# Designing a minibinder against an ABC transporter ATPase

The target is a Cytophagales protein annotated as an ABC transporter ATPase, and the sequence used may be just one domain of it. Its binding site combines strands, helices and loops, with aromatic and aliphatic side chains among charged ones.

Target sequence: MFFPFETMPDHSRVWIYQSNRVLTSAETELLSSGLKELCEQWSAHGTPLHTSFTISQQQFVIMMVDEQQHGASGCSIDGSVRYLKSLQGSLSLNFFDRSHIAFLKNGKIVLHDLKELKSLFESKTLTAETVTFNNLVTTKAEWMSQWQVPVINSWLSSYLPKTAVEG

Starting binder, 82 residues: MSIREKQREVRRLLGRIGRMVQREERRGSTDRRHRFAVRYAALERERLEQMFEASRGNDENLDEILAALRLLLELVREIARQ

Folding the sequences together gives this model.
Amino acid sequence: MFFPFETMPDHSRVWIYQSNRVLTSAETELLSSGLKELCEQWSAHGTPLHTSFTISQQQFVIMMVDEQQHGASGCSIDGSVRYLKSLQGSLSLNFFDRSHIAFLKNGKIVLHDLKELKSLFESKTLTAETVTFNNLVTTKAEWMSQWQVPVINSWLSSYLPKTAVEG
Amino acid sequence: MSIREKQREVRRLLGRIGRMVQREERRGSTDRRHRFAVRYAALERERLEQMFEASRGNDENLDEILAALRLLLELVREIARQ
């Protein structure tokens, strides 16, 4: 069953998929329609799941499930992965490349290869204050408050030069 | 690689990464950056395991899961050097 995302409880389980590029408005509309259909028919063991989604900044798909109704997170993940994979060929999109990390710079999403991060921090192209995205938040509450964070407060802080952290 | 070979490799990587993360957790570093990285690796491993269990009999996700696990193994090796 689909519910408006703002009506979902704060404890709702979330999954985040990151696109390899910014979606066009037409792509966002297509994706929204398909995700809504997925949510409307989503069930586990014959029981309808309480589900929602949102698309943030035309780049991130956030899926939500209220697990207190039924804790079938594995089924929820598989359905959304299958749907997103079905679009990748026709739209030349990739939602599953974990080698590129998103940063917010001047109001825009910039992706960098994980292998380049130490060099980018050393050159100060990225800094401790640069906003990044923790795509492993697990609840709606965490998504609302801890998804976008400065590098210094994220798993990427280990890539900072020691002098940047000490200063 | 066949579907069975991919599944076997996923299980192998999950096991290896799990043992490596557990070792880093036991190390008890007081470095906040190390603790963030270890926690991220633990959560990513758990997420990939959930995706793997959900994809049983379906090969559409196996290549993405394998690529993510290989990247995660590289990340955990780097964490261990710190």

All structures and binding effects described here are computed, and none has been measured. Each candidate carries one or two replacements and is compared with the template, the best design so far. The first template meets the target through its second and third helices.

## p.Glu44Lys

The replacement p.Glu44Lys is predicted to weaken binding. In the template, Glu44 on the second helix forms a salt bridge with target Arg98. Lysine reverses the charge, probably turning attraction into repulsion, and the model cannot place the candidate reliably. Glu44 stays.

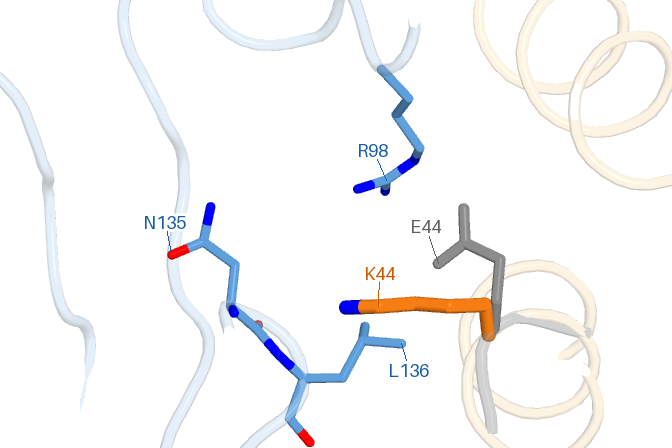
Binder p.Glu44Lys, overlaid on the earlier pose near Arg98 and Leu136, with the old side chain gray, the new one orange and target residues blue. These views use one predicted model apiece and draw its polar contacts as dashes; the description keeps to bonds found in a majority of the models.

## p.Glu64Arg

With p.Glu64Arg, affinity is expected to fall. Glu64 on the third helix pairs with target Lys85 and rests against Phe96. Arginine would bring a positive charge toward that lysine, which may explain why no dependable complex emerges. The template is unchanged.

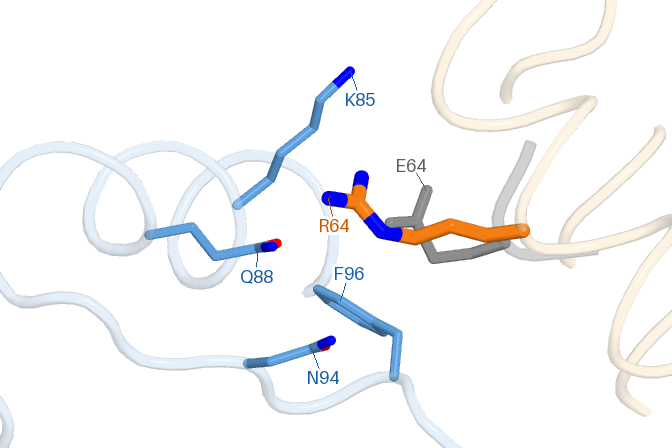
Binder p.Glu64Arg near target Lys85, Asn94 and Phe96.

## p.Arg33Trp

The p.Arg33Trp candidate is far less likely to bind, by the model. Arg33 on the second helix lies along target Ser157, Ser158 and Val165 and hydrogen-bonds to the backbone of Leu160. A rigid indole probably cannot reproduce that flexible, polar reach. The candidate's position is uncertain, and it is discarded.

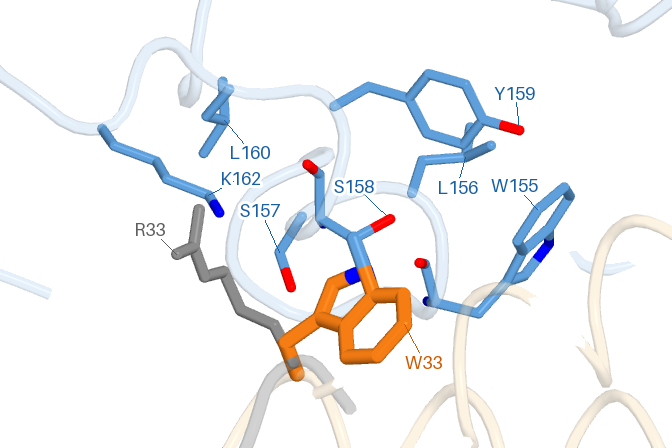
Binder p.Arg33Trp beside target Ser157, Ser158 and Leu160.

## p.Glu64Val

For p.Glu64Val, predicted binding is essentially unchanged. Valine gives up the salt bridge but nestles against target Lys85 and Phe96, while binder Ser55 and Asn61 gain hydrogen bonds to target Asp78. The salt bridge thus seems dispensable, and arginine's problem was more plausibly its charge or bulk. The template keeps Glu64.

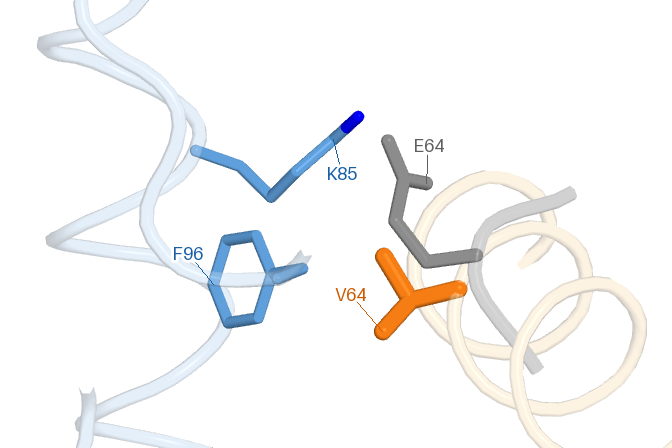
Binder p.Glu64Val with target Lys85 and Phe96.

## p.Arg23Ala + p.Glu53Arg

Together, p.Arg23Ala + p.Glu53Arg are expected to enhance affinity. Neither position 23 on the first helix nor position 53 on the second touches the target consistently, before or after. Contacts do not explain the gain, and neither replacement can be credited alone. Both enter the template.

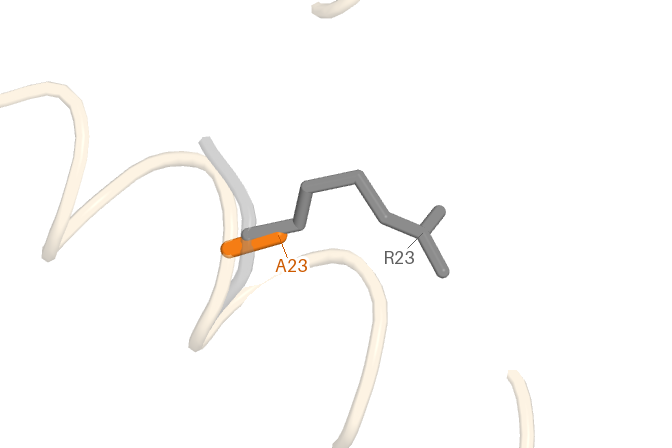
Binder p.Arg23Ala, with no target residue near enough to draw.

## p.Leu71Ser

The replacement p.Leu71Ser is predicted to weaken binding greatly. Leu71 on the third helix sits against target Ser99. Small, polar serine offers much less packing surface and favors helices less, either of which could explain why the model no longer settles on a complex. Leucine is retained.

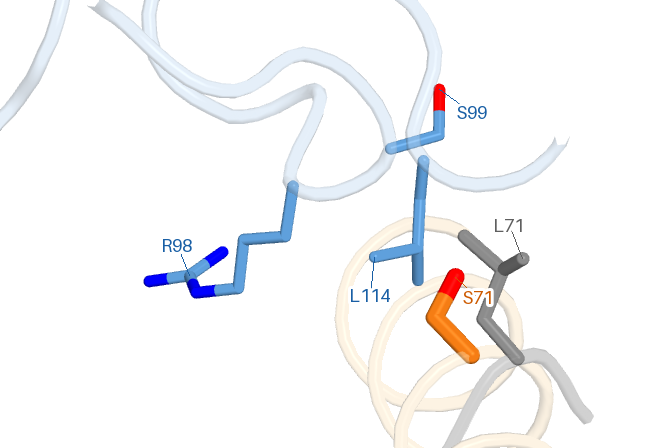
Binder p.Leu71Ser near target Arg98, Ser99 and Leu114.

## p.Met51Phe

By the model, p.Met51Phe makes the binder more likely to bind. Met51 on the second helix only grazes target Ile77, Phe96 and Arg98. Phenylalanine packs against all three and also reaches Tyr17 and Val81. Its broad ring appears to fill a largely hydrophobic pocket that methionine left partly empty. This candidate becomes the template.

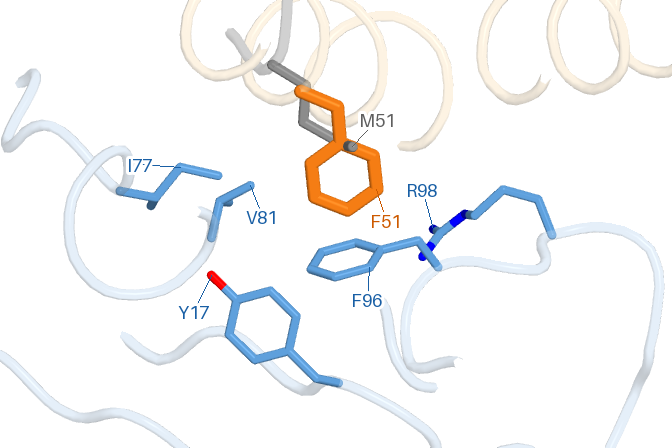
Binder p.Met51Phe among target Tyr17, Ile77, Val81, Phe96 and Arg98.

## p.Phe36Arg

A large drop in affinity is expected from p.Phe36Arg. Phe36 on the second helix lies against target Asn153 and Ser154. Arginine keeps those contacts and adds a hydrogen bond to the Ile152 backbone. However, binder Arg32 loses its bond to Asn153, and Phe51 loses touch with Tyr17 and Arg98. New polar contacts apparently cannot compensate for losing the flat ring, so Phe36 stays.

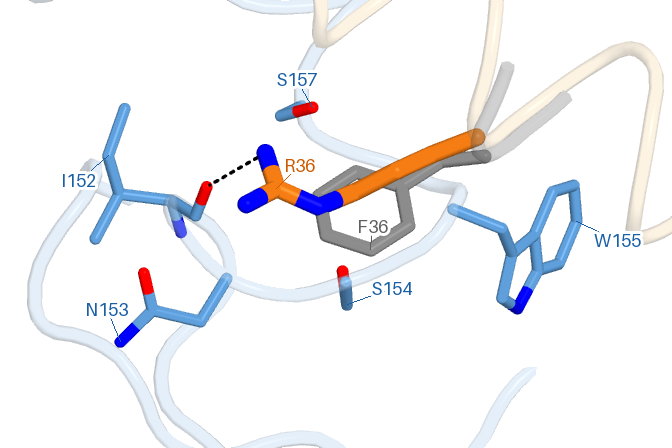
Binder p.Phe36Arg against target Ile152, Asn153 and Ser154.

## p.Glu44Lys + p.Arg56Ile

The pair p.Glu44Lys + p.Arg56Ile is predicted to weaken binding sharply. Lys44 puts a like charge beside target Arg98, where there was a salt bridge. Ile56, in a binder loop, removes a positive charge near target Arg82 but finds no lasting contact. Lys44 was unfavorable alone in an earlier template and probably contributes here, though the share due to Ile56 is unknown. Neither is kept.

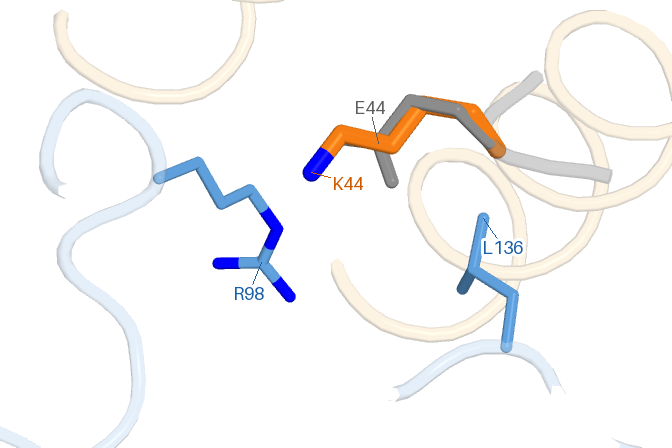
Binder p.Glu44Lys with target Arg98 and Leu136.

## p.Glu46Asp

With p.Glu46Asp, the model makes binding much less likely. Glu46 on the second helix merely brushes target Arg13, and the shorter aspartate makes no stable contact. Binder Phe51 also loses Arg98, and Ala54 loses Val81, though other contacts appear. These shifts hardly account for so large an effect, and aspartate's poorer helix propensity may contribute. The template stands.

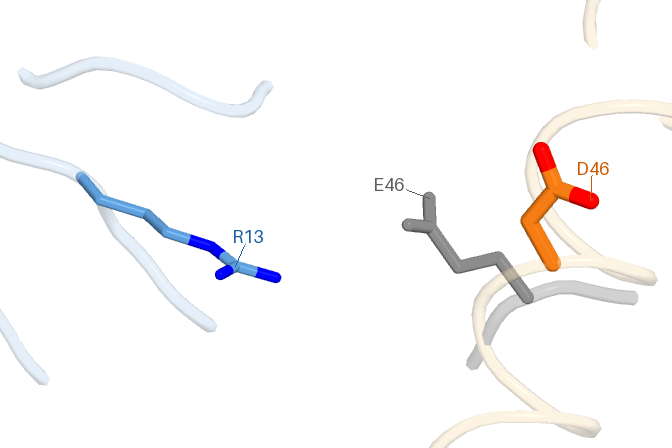
Binder p.Glu46Asp near target Arg13.

## p.Arg53Phe

The replacement p.Arg53Phe is expected to reduce affinity substantially. In this template, Arg53 makes glancing contact with target Asp78, whereas phenylalanine finds no regular partner. Binder Phe51 again loses Tyr17 and Arg98. A positive charge may suit the vicinity of Asp78, but the contacts explain little. Arg53 remains.

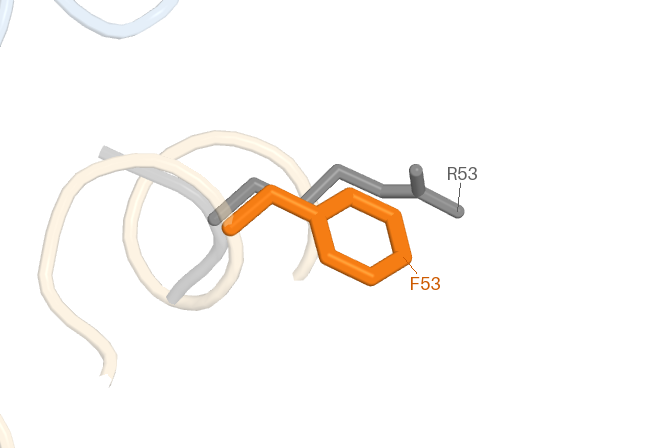
Binder p.Arg53Phe, with the old binder overlaid on the new pose and no target residue within drawing range.

## p.Arg47Met

The model predicts that p.Arg47Met strengthens binding. Arg47 on the second helix leans on target Trp15 but holds its charge close to Arg98. Methionine keeps the Trp15 contact and adds Leu136, while binder Gln50 gains a hydrogen bond to Trp15. A flexible, uncharged chain probably fits this nonpolar surface while relieving repulsion. Met47 joins the template.

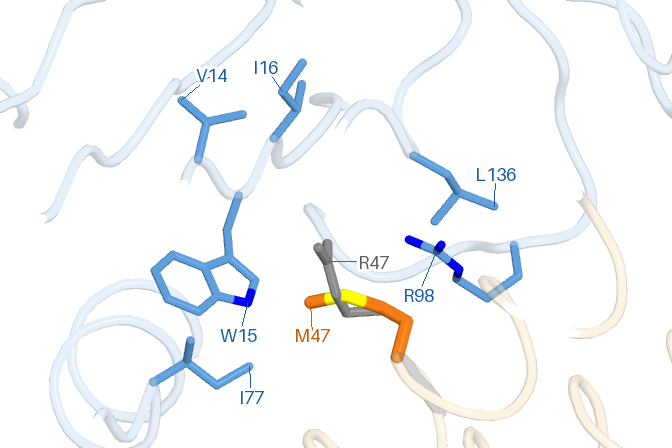
Binder p.Arg47Met near target Trp15, Arg98 and Leu136.

## p.Glu44Leu + p.Leu71Lys

The p.Glu44Leu + p.Leu71Lys candidate is far less likely to bind, according to the model, and has no trustworthy placement. Leu44 cannot form the salt bridge to target Arg98, and Lys71 introduces charge where leucine touched target Ser99 and Leu114. Either could be responsible, and both are dropped.

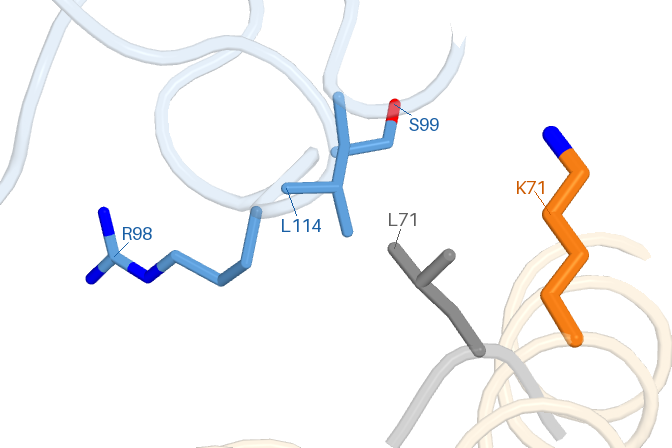
Binder p.Leu71Lys near target Arg98, Ser99 and Leu114.

## p.Arg33Leu + p.Glu64Gln

Combining p.Arg33Leu + p.Glu64Gln is expected to reduce affinity greatly, and leaves the complex poorly defined. Leucine cannot make Arg33's hydrogen bonds, which in this template go to the backbone of target Ser157 and Ser158. Glutamine removes the salt bridge to target Lys85. Since Val64 was tolerated and Trp33 was not, Leu33 is the likelier cause, although this pair cannot establish that. The template is retained.

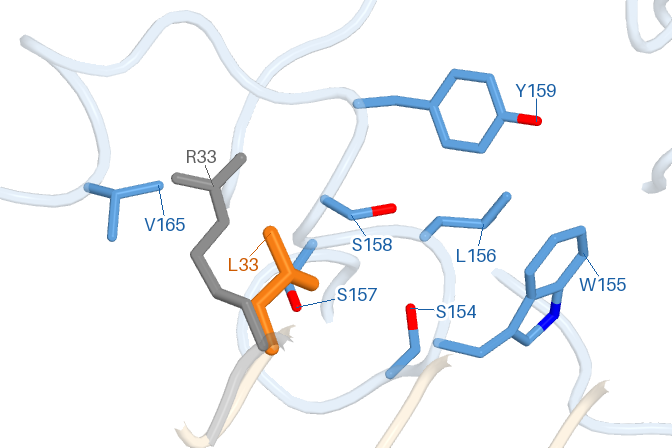
Binder p.Arg33Leu, overlaid on the earlier pose beside target Ser157, Ser158 and Val165.

## p.Glu44Asp

The replacement p.Glu44Asp is predicted to weaken binding. Aspartate preserves the salt bridge with target Arg98 and touches Leu136, but binder Phe51 loses Arg98 and Leu71 loses Leu114. The shorter acid may hold the bridge at the expense of nearby packing, suggesting that length matters along with charge. Glu44 stays.

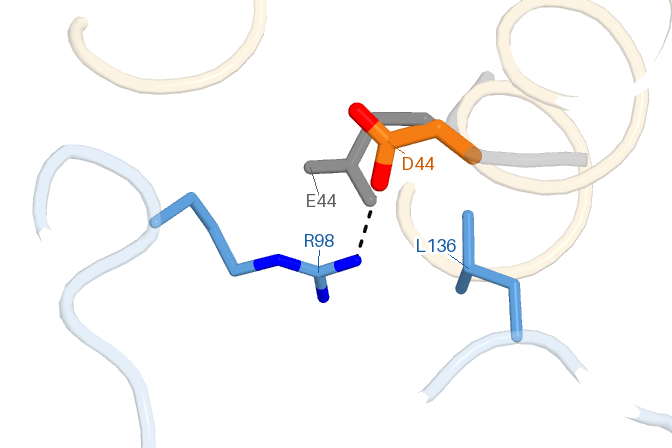
Binder p.Glu44Asp with target Arg98 and Leu136.

## p.Asn61Asp

Expected affinity is about the same with p.Asn61Asp. Asn61 on the third helix hydrogen-bonds to target Lys85, while aspartate forms salt bridges with both Lys85 and Arg82. The cost of stripping water from these charges may offset their attraction. The template keeps Asn61.

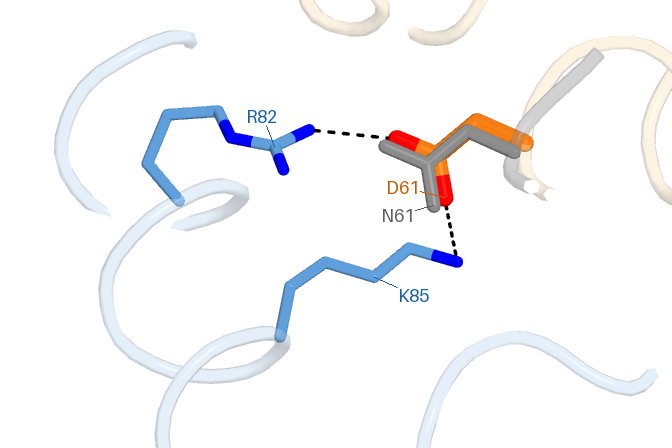
Binder p.Asn61Asp with target Arg82 and Lys85.

## p.Phe51Asp

By the model, p.Phe51Asp makes binding far less likely. It removes the ring lodged among target Tyr17, Ile77, Val81, Phe96 and Arg98, and no convincing complex is found. A small acid would probably leave this pocket unfilled and bury a charge among nonpolar groups. Phe51 is kept.

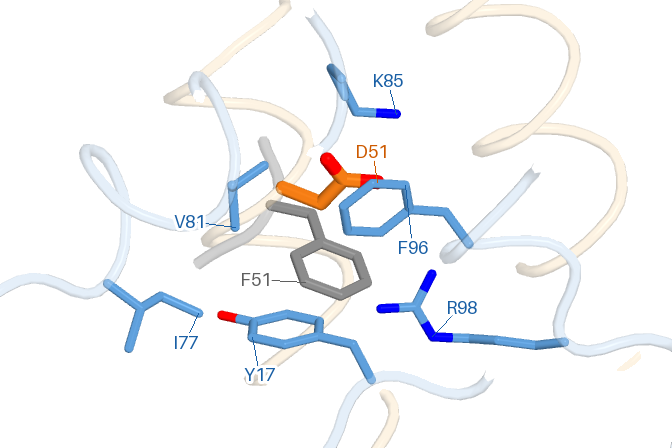
Binder p.Phe51Asp among target Tyr17, Ile77, Val81, Phe96 and Arg98.

## The resulting design

The best design carries p.Arg23Ala + p.Arg47Met + p.Met51Phe + p.Glu53Arg. It is predicted to bind much more strongly than the starting binder, and its interface is modelled with confidence.

Final sequence: MSIREKQREVRRLLGRIGRMVQAEERRGSTDRRHRFAVRYAALEREMLEQFFRASRGNDENLDEILAALRLLLELVREIARQ

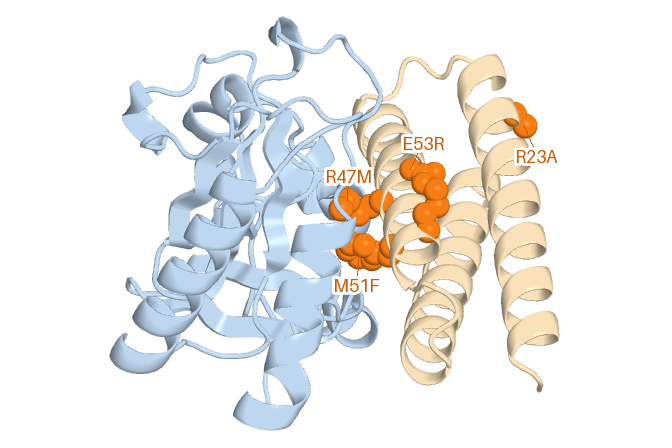
The final complex, with the target pale blue, the binder pale orange and side chains that differ from the start shown as orange spheres.

## What the target asks of a binder

The predictions favor a nonpolar center on the binder's second helix: an aromatic ring at 51 for the pocket around target Tyr17, Ile77 and Phe96, and an uncharged chain at 47 against Trp15 and Leu136. Beside these, they favor glutamate at 44 to pair with target Arg98. Arg33 supplies hydrogen bonds to the target backbone, Phe36 covers target Asn153 and Ser154, and Leu71 packs against target Ser99 and Leu114. Binder Tyr40 and Leu43 also contact target Leu136, but remain untested.

Binder positions 61 and 64 are more permissive, and a salt bridge from either brings no clear predicted advantage. Glu46 and Arg53 are worth keeping despite their sparse contacts. The predictions argue against positive charge at 44, 47 or 64, facing target Arg98 or Lys85, against shortening Glu44 or Glu46, and against trading the side chains at 36, 51 or 71 for polar ones.